Client: The target is a barstar (barnase inhibitor) domain-containing protein from a Flavobacteriales bacterium: MDSITVMLDGTDVPNLRLFFKEIVKELQFPRYTNNIQTFEEQINDLSWLNGDKVRISISNAKNFLIEEDQQIRKTILGILLAAMENDQASSPILVIVSKD

The starting nanobody, numbered sequentially, is: QVQLVESGGGVVQPGRSLRLSCAASGSNFDIIYSGWYRQAPGKQRELVASIITATGSTNYADSVKGRFTISRDNSKNTMYLQMNSLKPEDTAVYYCYAYIVRTRGGYLILEPAYWGQGTQVTVSS

The predicted pose of the binder on its target:
Amino acid sequence: MDSITVMLDGTDVPNLRLFFKEIVKELQFPRYTNNIQTFEEQINDLSWLNGDKVRISISNAKNFLIEEDQQIRKTILGILLAAMENDQASSPILVIVSKD
Amino acid sequence: QVQLVESGGGVVQPGRSLRLSCAASGSNFDIIYSGWYRQAPGKQRELVASIITATGSTNYADSVKGRFTISRDNSKNTMYLQMNSLKPEDTAVYYCYAYIVRTRGGYLILEPAYWGQGTQVTVSS
Repeated sequence: MDSITVMLDGTDVPNLRLFFKEIVKELQFPRYTNNIQTFEEQINDLSWLNGDKVRISISNAKNFLIEEDQQIRKTILGILLAAMENDQASSPILVIVSKD
Repeated sequence: QVQLVESGGGVVQPGRSLRLSCAASGSNFDIIYSGWYRQAPGKQRELVASIITATGSTNYADSVKGRFTISRDNSKNTMYLQMNSLKPEDTAVYYCYAYIVRTRGGYLILEPAYWGQGTQVTVSS
């Protein structure tokens, strides 16, 4: 049982396309992910990670998804928070958001 | 500051229903994820139900699935828990909680969860 750390510098993920590209790569999503619904389904599954603990650290939060409407930014944060609180997840998630 | 106030708790007989409310007050905030935890005497606090504001996606503890329904009235910043077919094992203090964001200078600031003070639900004959 290992851990996986996803380090997202907000300046490197100013939009959904880049965010999905990085999260899919780091968490090894088995399905093509280009929309919020598919992202939500997979972030709440994680069965392919075999119980590894997941840490998602988002730095420079002011730039995170800055090219997206505020509603989209709020939606992604809500999905991450819900996944962190999901007590039935195969792999537990910790989400950390920081200004720097 | 944001305050969460629960209401609607009480004493009811098994098989009856209650509706809990959680009203959020304050300025310059948006709730992005919220829900209900409960804690029975001598037990750890457990998640009951939660909802993502933007998508409406819900999650329920197995013990309440099919009996409890979480919902929101976004225009009033109020969240509800409809509790049907209540059982003695549902007896607990129910706490609402919410994650909020504030917008400052064009970016979102996520704050730690806010919690209500709790409302007692007692199911007994």

Consultant: All structures and binding effects here are computed predictions, not experimental measurements.

Client: Could changing the binder's Val101 to Tyr, in CDR3, tighten its hold?

Consultant: No, the predicted hold stays similar. Valine rests against the target's Lys74; tyrosine also reaches Gln70 and Leu77 and hydrogen-bonds to Arg73. However, binder Leu108 loses its contact with Lys74, which may offset the gain. The starting design remains the template.

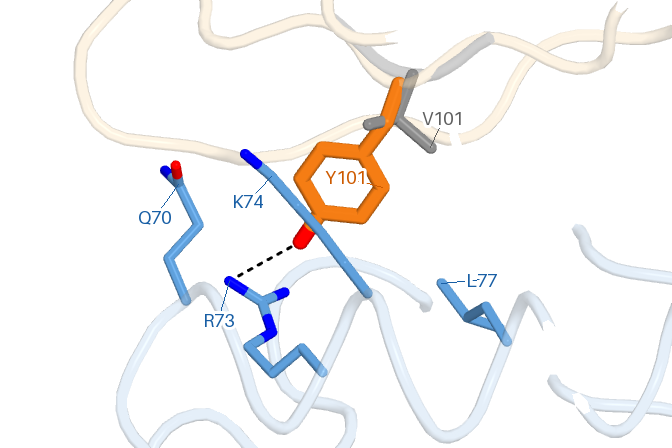
Val101 to Tyr beside target Gln70, Arg73, Lys74 and Leu77, with the old side chain gray, the new orange and the target's residues blue. Dashes in these pictures mark polar contacts in a single prediction; a bond that most other predictions lack is treated as absent in the text.

Client: After Ile32 to Trp in CDR1, how well does it bind?

Consultant: Probably far less well. Isoleucine nestles against the target's helical Lys74, Leu77 and Leu81, whereas the tryptophan variant has no reliable placement. The large ring may not fit there.

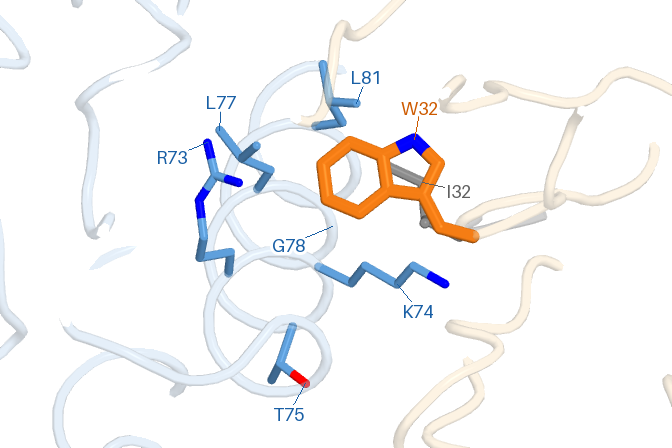
Ile32 to Trp near target Lys74, Leu77, Gly78 and Leu81.

Client: Does it attach better with Tyr107 to Trp in CDR3?

Consultant: No, it is predicted to attach less well. Both rings lie against the target's Lys62, so the contacts don't explain the decline.

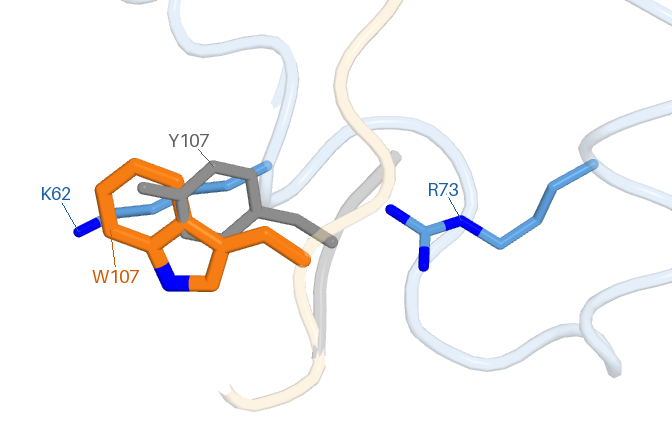
Tyr107 to Trp near target Lys62 and Arg73.

Client: Could neighboring Leu108 to Val give a tighter hold?

Consultant: No, the modelled hold is much looser. Leucine spans the target's Gln70, Arg73 and Lys74, while valine reaches only Arg73. Leucine's length and shape seem to suit the greasy stems of these polar side chains.

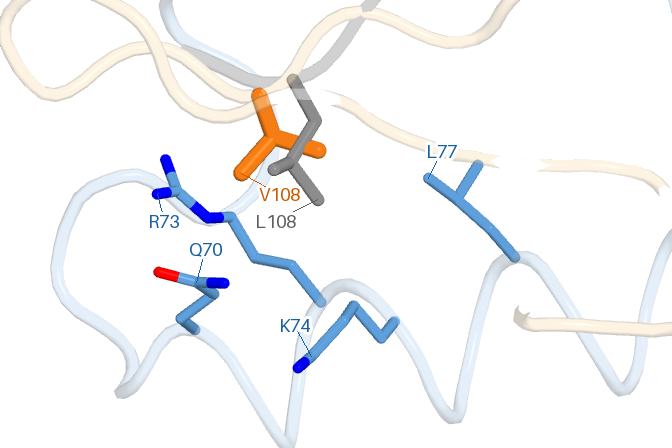
Leu108 to Val near target Gln70, Arg73 and Lys74.

Client: How does it bind after Tyr99 to Lys, also in CDR3?

Consultant: Probably much worse. Tyrosine covers the target's Leu81, and with lysine no dependable complex emerges. A flexible, charged chain is plausibly a poor cover for that hydrophobic spot, even with the target's Glu85 nearby.

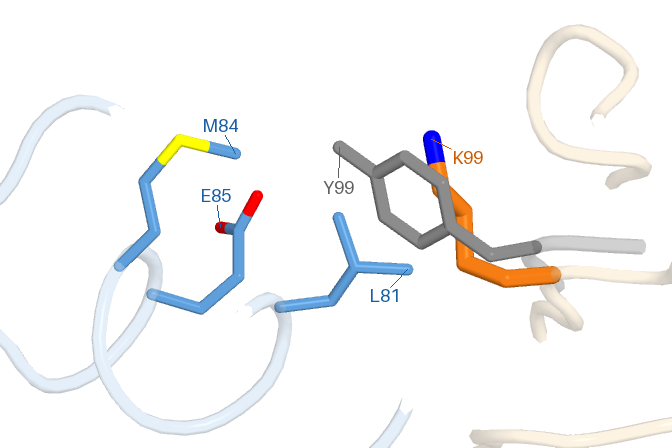
Tyr99 to Lys near target Leu81, Met84 and Glu85.

Client: Does Leu108 to Ala improve attachment?

Consultant: No, predicted attachment weakens. Leucine's three-way packing gives way to a backbone hydrogen bond with the target's Arg73, and binder Ser57 loses its bond to target Glu40. Alanine costs less than valine did, so length alone cannot be the explanation.

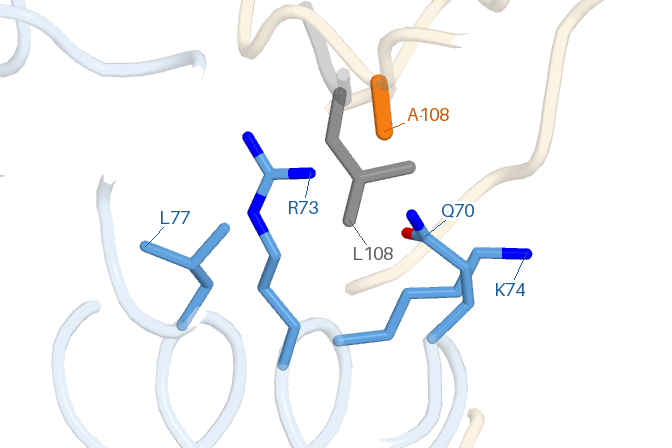
Leu108 to Ala near target Gln70, Arg73 and Lys74.

Client: Could Ile32 to Asn tighten the hold?

Consultant: No, the computed hold is about the same. Asparagine trades isoleucine's packing for hydrogen bonds to the target's backbone at Lys74 and Gly78, which may compensate. Binder Tyr99 gains contacts with target Met84 and Glu85, while binder Asp30 and Val101 stop packing against Lys74 and binder Tyr97 loses its bond to Glu85. The template keeps isoleucine.

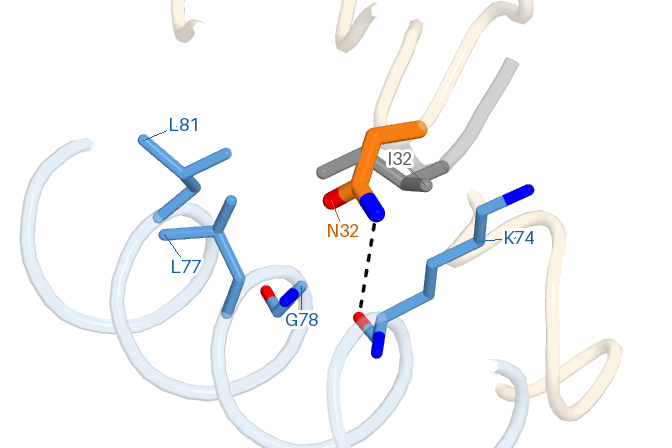
Ile32 to Asn near target Lys74, Leu77, Gly78 and Leu81.

Client: How does it bind with Thr55 to His in CDR2, together with Tyr99 to Val?

Consultant: Probably far less well. Threonine only grazes the target's Glu40 and Thr75, whereas histidine hydrogen-bonds to Glu40 and leans on Ile79. Valine still touches the target's Leu81. Losing the tyrosine ring would fit the lysine result, but neither substitution can be blamed alone.

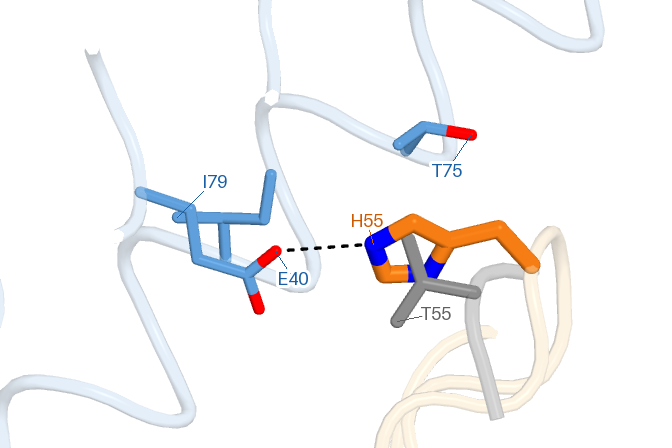
Thr55 to His near target Glu40, Thr75 and Ile79.

Client: Does it attach better after Ala54 to Glu in CDR2?

Consultant: Yes, it is predicted to attach better. Alanine touches only the target's Thr75. Glutamate keeps that contact, lies along Lys74 and hydrogen-bonds to Gln71. Its reach likely helps, and its negative charge may suit the neighboring lysine. This variant becomes the template.

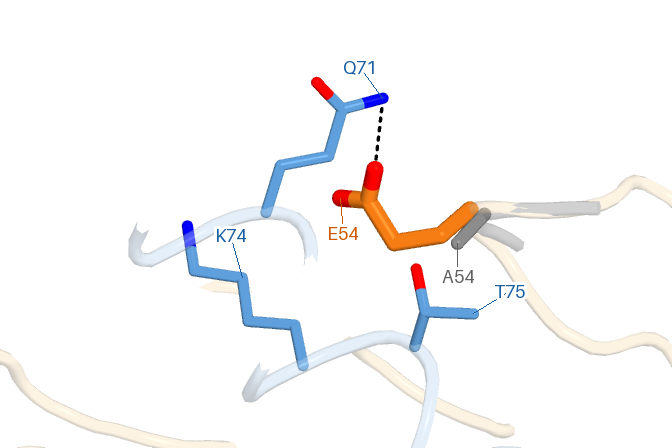
Ala54 to Glu near target Gln71, Lys74 and Thr75.

Client: Could Glu54 to Val with Tyr107 to Glu tighten the hold?

Consultant: No, the predicted hold loosens. Valine merely brushes the three target residues that Glu54 engaged. Glu107 keeps the target's Lys62 but loses Ile66, which tyrosine touches in this template. Binder Tyr33 and Tyr97 also lose their hydrogen bonds to target Glu85. The thinner contact at 54 is a plausible cause, though it isn't isolated.

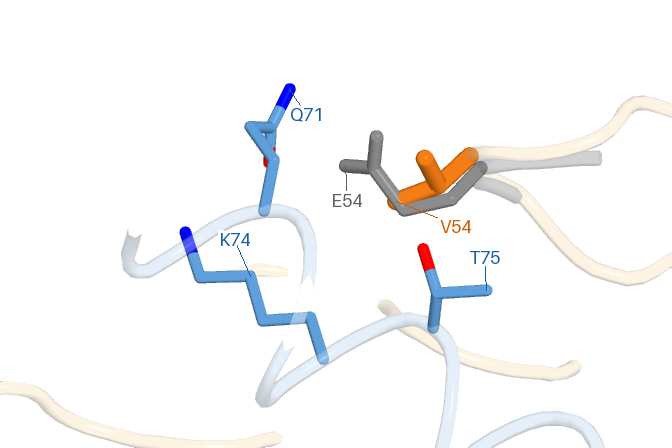
Glu54 to Val near target Gln71, Lys74 and Thr75.

Client: After Ile32 to Glu plus Leu110 to Ile in CDR3, how well does it bind?

Consultant: Probably far worse. In the template, Ile32 sits against the target's Lys74, Leu77 and Leu81, and Leu110 against its Val97. The variant finds no convincing position. A charge beside two leucines could be costly, but the altered branching at 110 may also contribute.

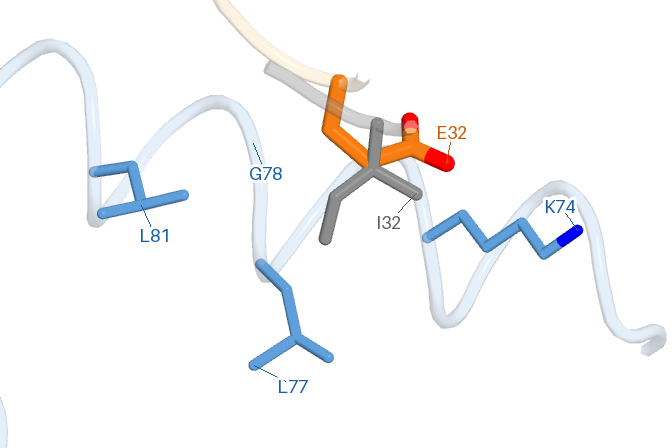
Ile32 to Glu near target Lys74, Leu77, Gly78 and Leu81.

Client: Is attachment better with Ile32 to Ser and Tyr33 to Trp, both in CDR1?

Consultant: No, it is expected to be much poorer. Besides Ile32's packing, the template has Tyr33 lying across the target's Leu81, Ala82 and Glu85, hydrogen-bonding to the last. The variant cannot be placed with confidence. Serine may be too small, tryptophan too large, or both.

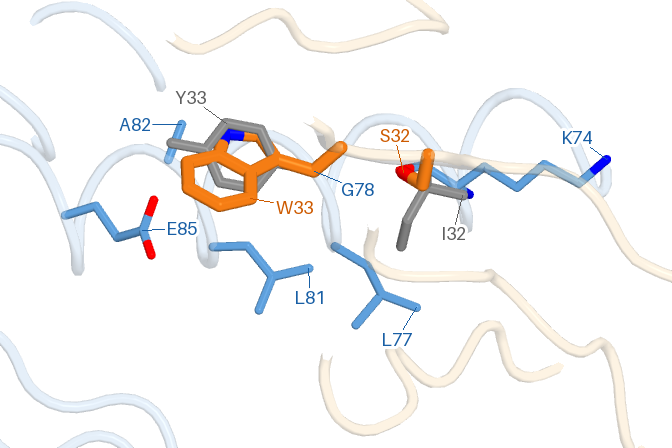
Ile32 to Ser and Tyr33 to Trp, laid onto the earlier design's pose, near target Lys74, Leu77, Leu81, Ala82 and Glu85.

Client: Could Ile52 to Gln in CDR2 strengthen the hold?

Consultant: No, the modelled hold is looser. Isoleucine covers the target's Gly78, Ile79 and Ala82. Glutamine misses Ile79, and binder Ser57 loses its bond to target Glu40. This nonpolar face of the helix apparently prefers a hydrophobic partner.

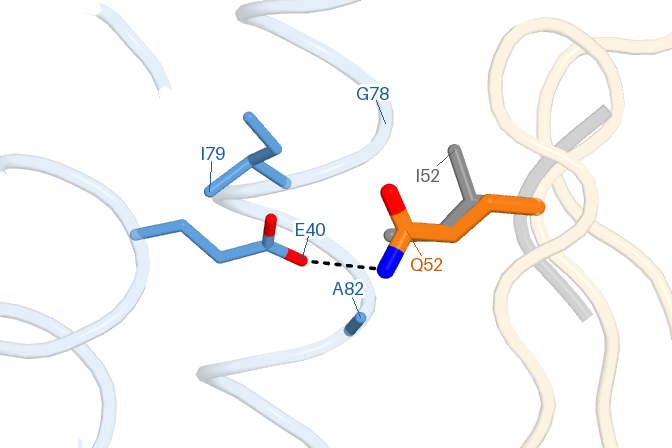
Ile52 to Gln near target Glu40, Gly78, Ile79 and Ala82.

Client: How does it bind after Leu110 to Met?

Consultant: Probably about as well as before. Methionine keeps the target's Val97 and adds Leu77 and Leu81, but the hydrogen bonds from binder Glu54 to target Gln71 and binder Ser57 to target Glu40 disappear. These changes may cancel, and leucine stays.

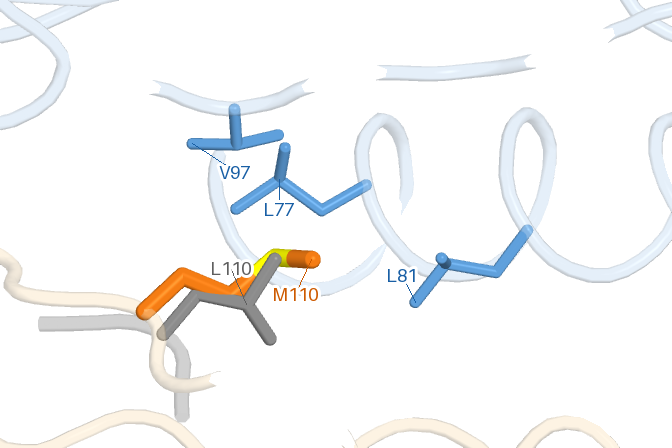
Leu110 to Met near target Leu77, Leu81 and Val97.

Client: Does it attach better with Ser57 to Arg in CDR2, alongside Tyr107 to Glu?

Consultant: Yes, predicted attachment improves. Serine offers the target's Glu40 a hydrogen bond, while arginine packs against it and forms a salt bridge. Glu107 again keeps the target's Lys62 and gives up Ile66. The salt bridge is an appealing explanation, since Glu107 also appeared in a weaker variant, but neither substitution is tested alone. Both enter the template.

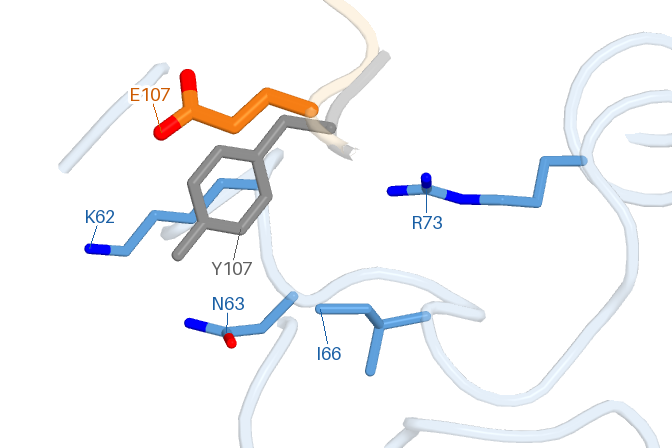
Tyr107 to Glu near target Lys62, Asn63, Ile66 and Arg73.

Client: Could Tyr97 to Ser, at the base of CDR3, tighten the hold?

Consultant: Yes, the computed hold is tighter. Tyr97 touches and hydrogen-bonds to the target's Glu85, while serine makes no lasting target contact. Binder Tyr99 now packs against and bonds to Glu85, and binder Tyr33 loses its bond there. Removing a ring may ease crowding and let Tyr99 settle in. Ser97 joins the template.

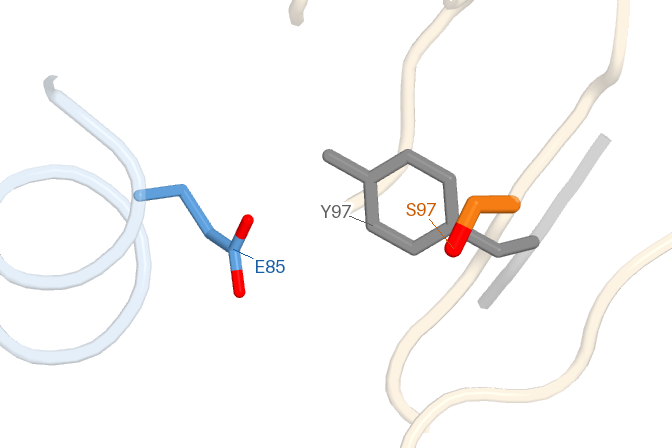
Tyr97 to Ser near target Glu85.

Client: After Tyr33 to Arg, how well does it bind?

Consultant: Probably far less well. Arginine retains the target's Leu81 and Ala82 and replaces tyrosine's packing on Glu85 with a salt bridge, while binder Tyr99 loses target Met84. The charge pair apparently cannot replace the ring's fit.

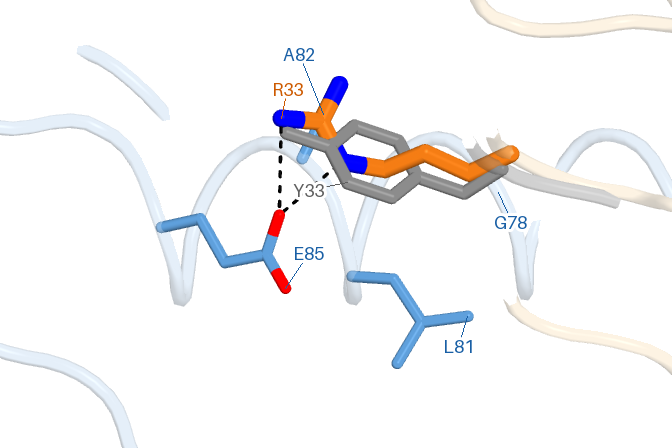
Tyr33 to Arg near target Gly78, Leu81, Ala82 and Glu85.

Client: Which design is best overall?

Consultant: The one carrying Ala54 to Glu, Ser57 to Arg, Tyr97 to Ser and Tyr107 to Glu. It is predicted to bind far better than the start, with a confidently modelled interface: QVQLVESGGGVVQPGRSLRLSCAASGSNFDIIYSGWYRQAPGKQRELVASIITETGRTNYADSVKGRFTISRDNSKNTMYLQMNSLKPEDTAVYYCSAYIVRTRGGELILEPAYWGQGTQVTVSS

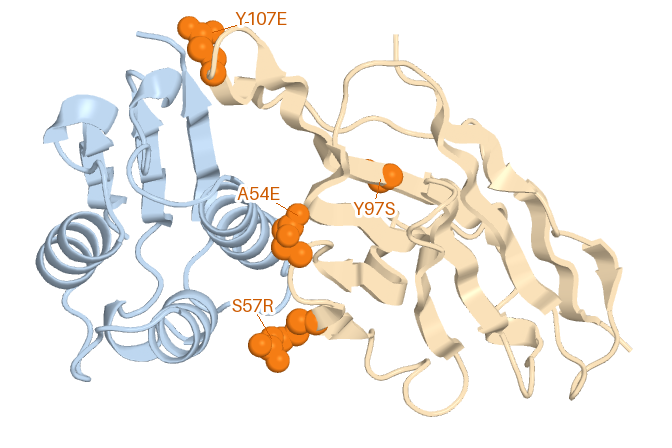
The final complex, with the target pale blue, the binder pale orange and side chains that differ from the start as orange spheres.

Client: What does this target want from a binder?

Consultant: The predictions favor close, largely hydrophobic cover of the target's helix around Leu77 to Ala82. The binder supplies it with isoleucines at 32 and 52, tyrosines at 33 and 99, and Leu110, which also reaches target Val97. Asparagine at 32 and methionine at 110 are tolerated. Binder Leu108 is favored over shorter residues against target Gln70, Arg73 and Lys74.

Around that core, they favor polar partners: binder Asp30 and Glu54 beside target Lys74, and binder Arg57 paired with target Glu40, though Arg57's benefit is seen only together with Glu107. Glu54's bond to target Gln71 is absent from the final model, so its packing may matter more. Target Glu85 takes hydrogen bonds from binder Tyr37 and Tyr99, with a small residue favored at binder position 97.

The predictions argue against tryptophan at binder positions 32 and 107, glutamine at 52, and positive charges replacing the rings at 33 and 99. An added contact or salt bridge is no guarantee of a gain when it disturbs the packing nearby.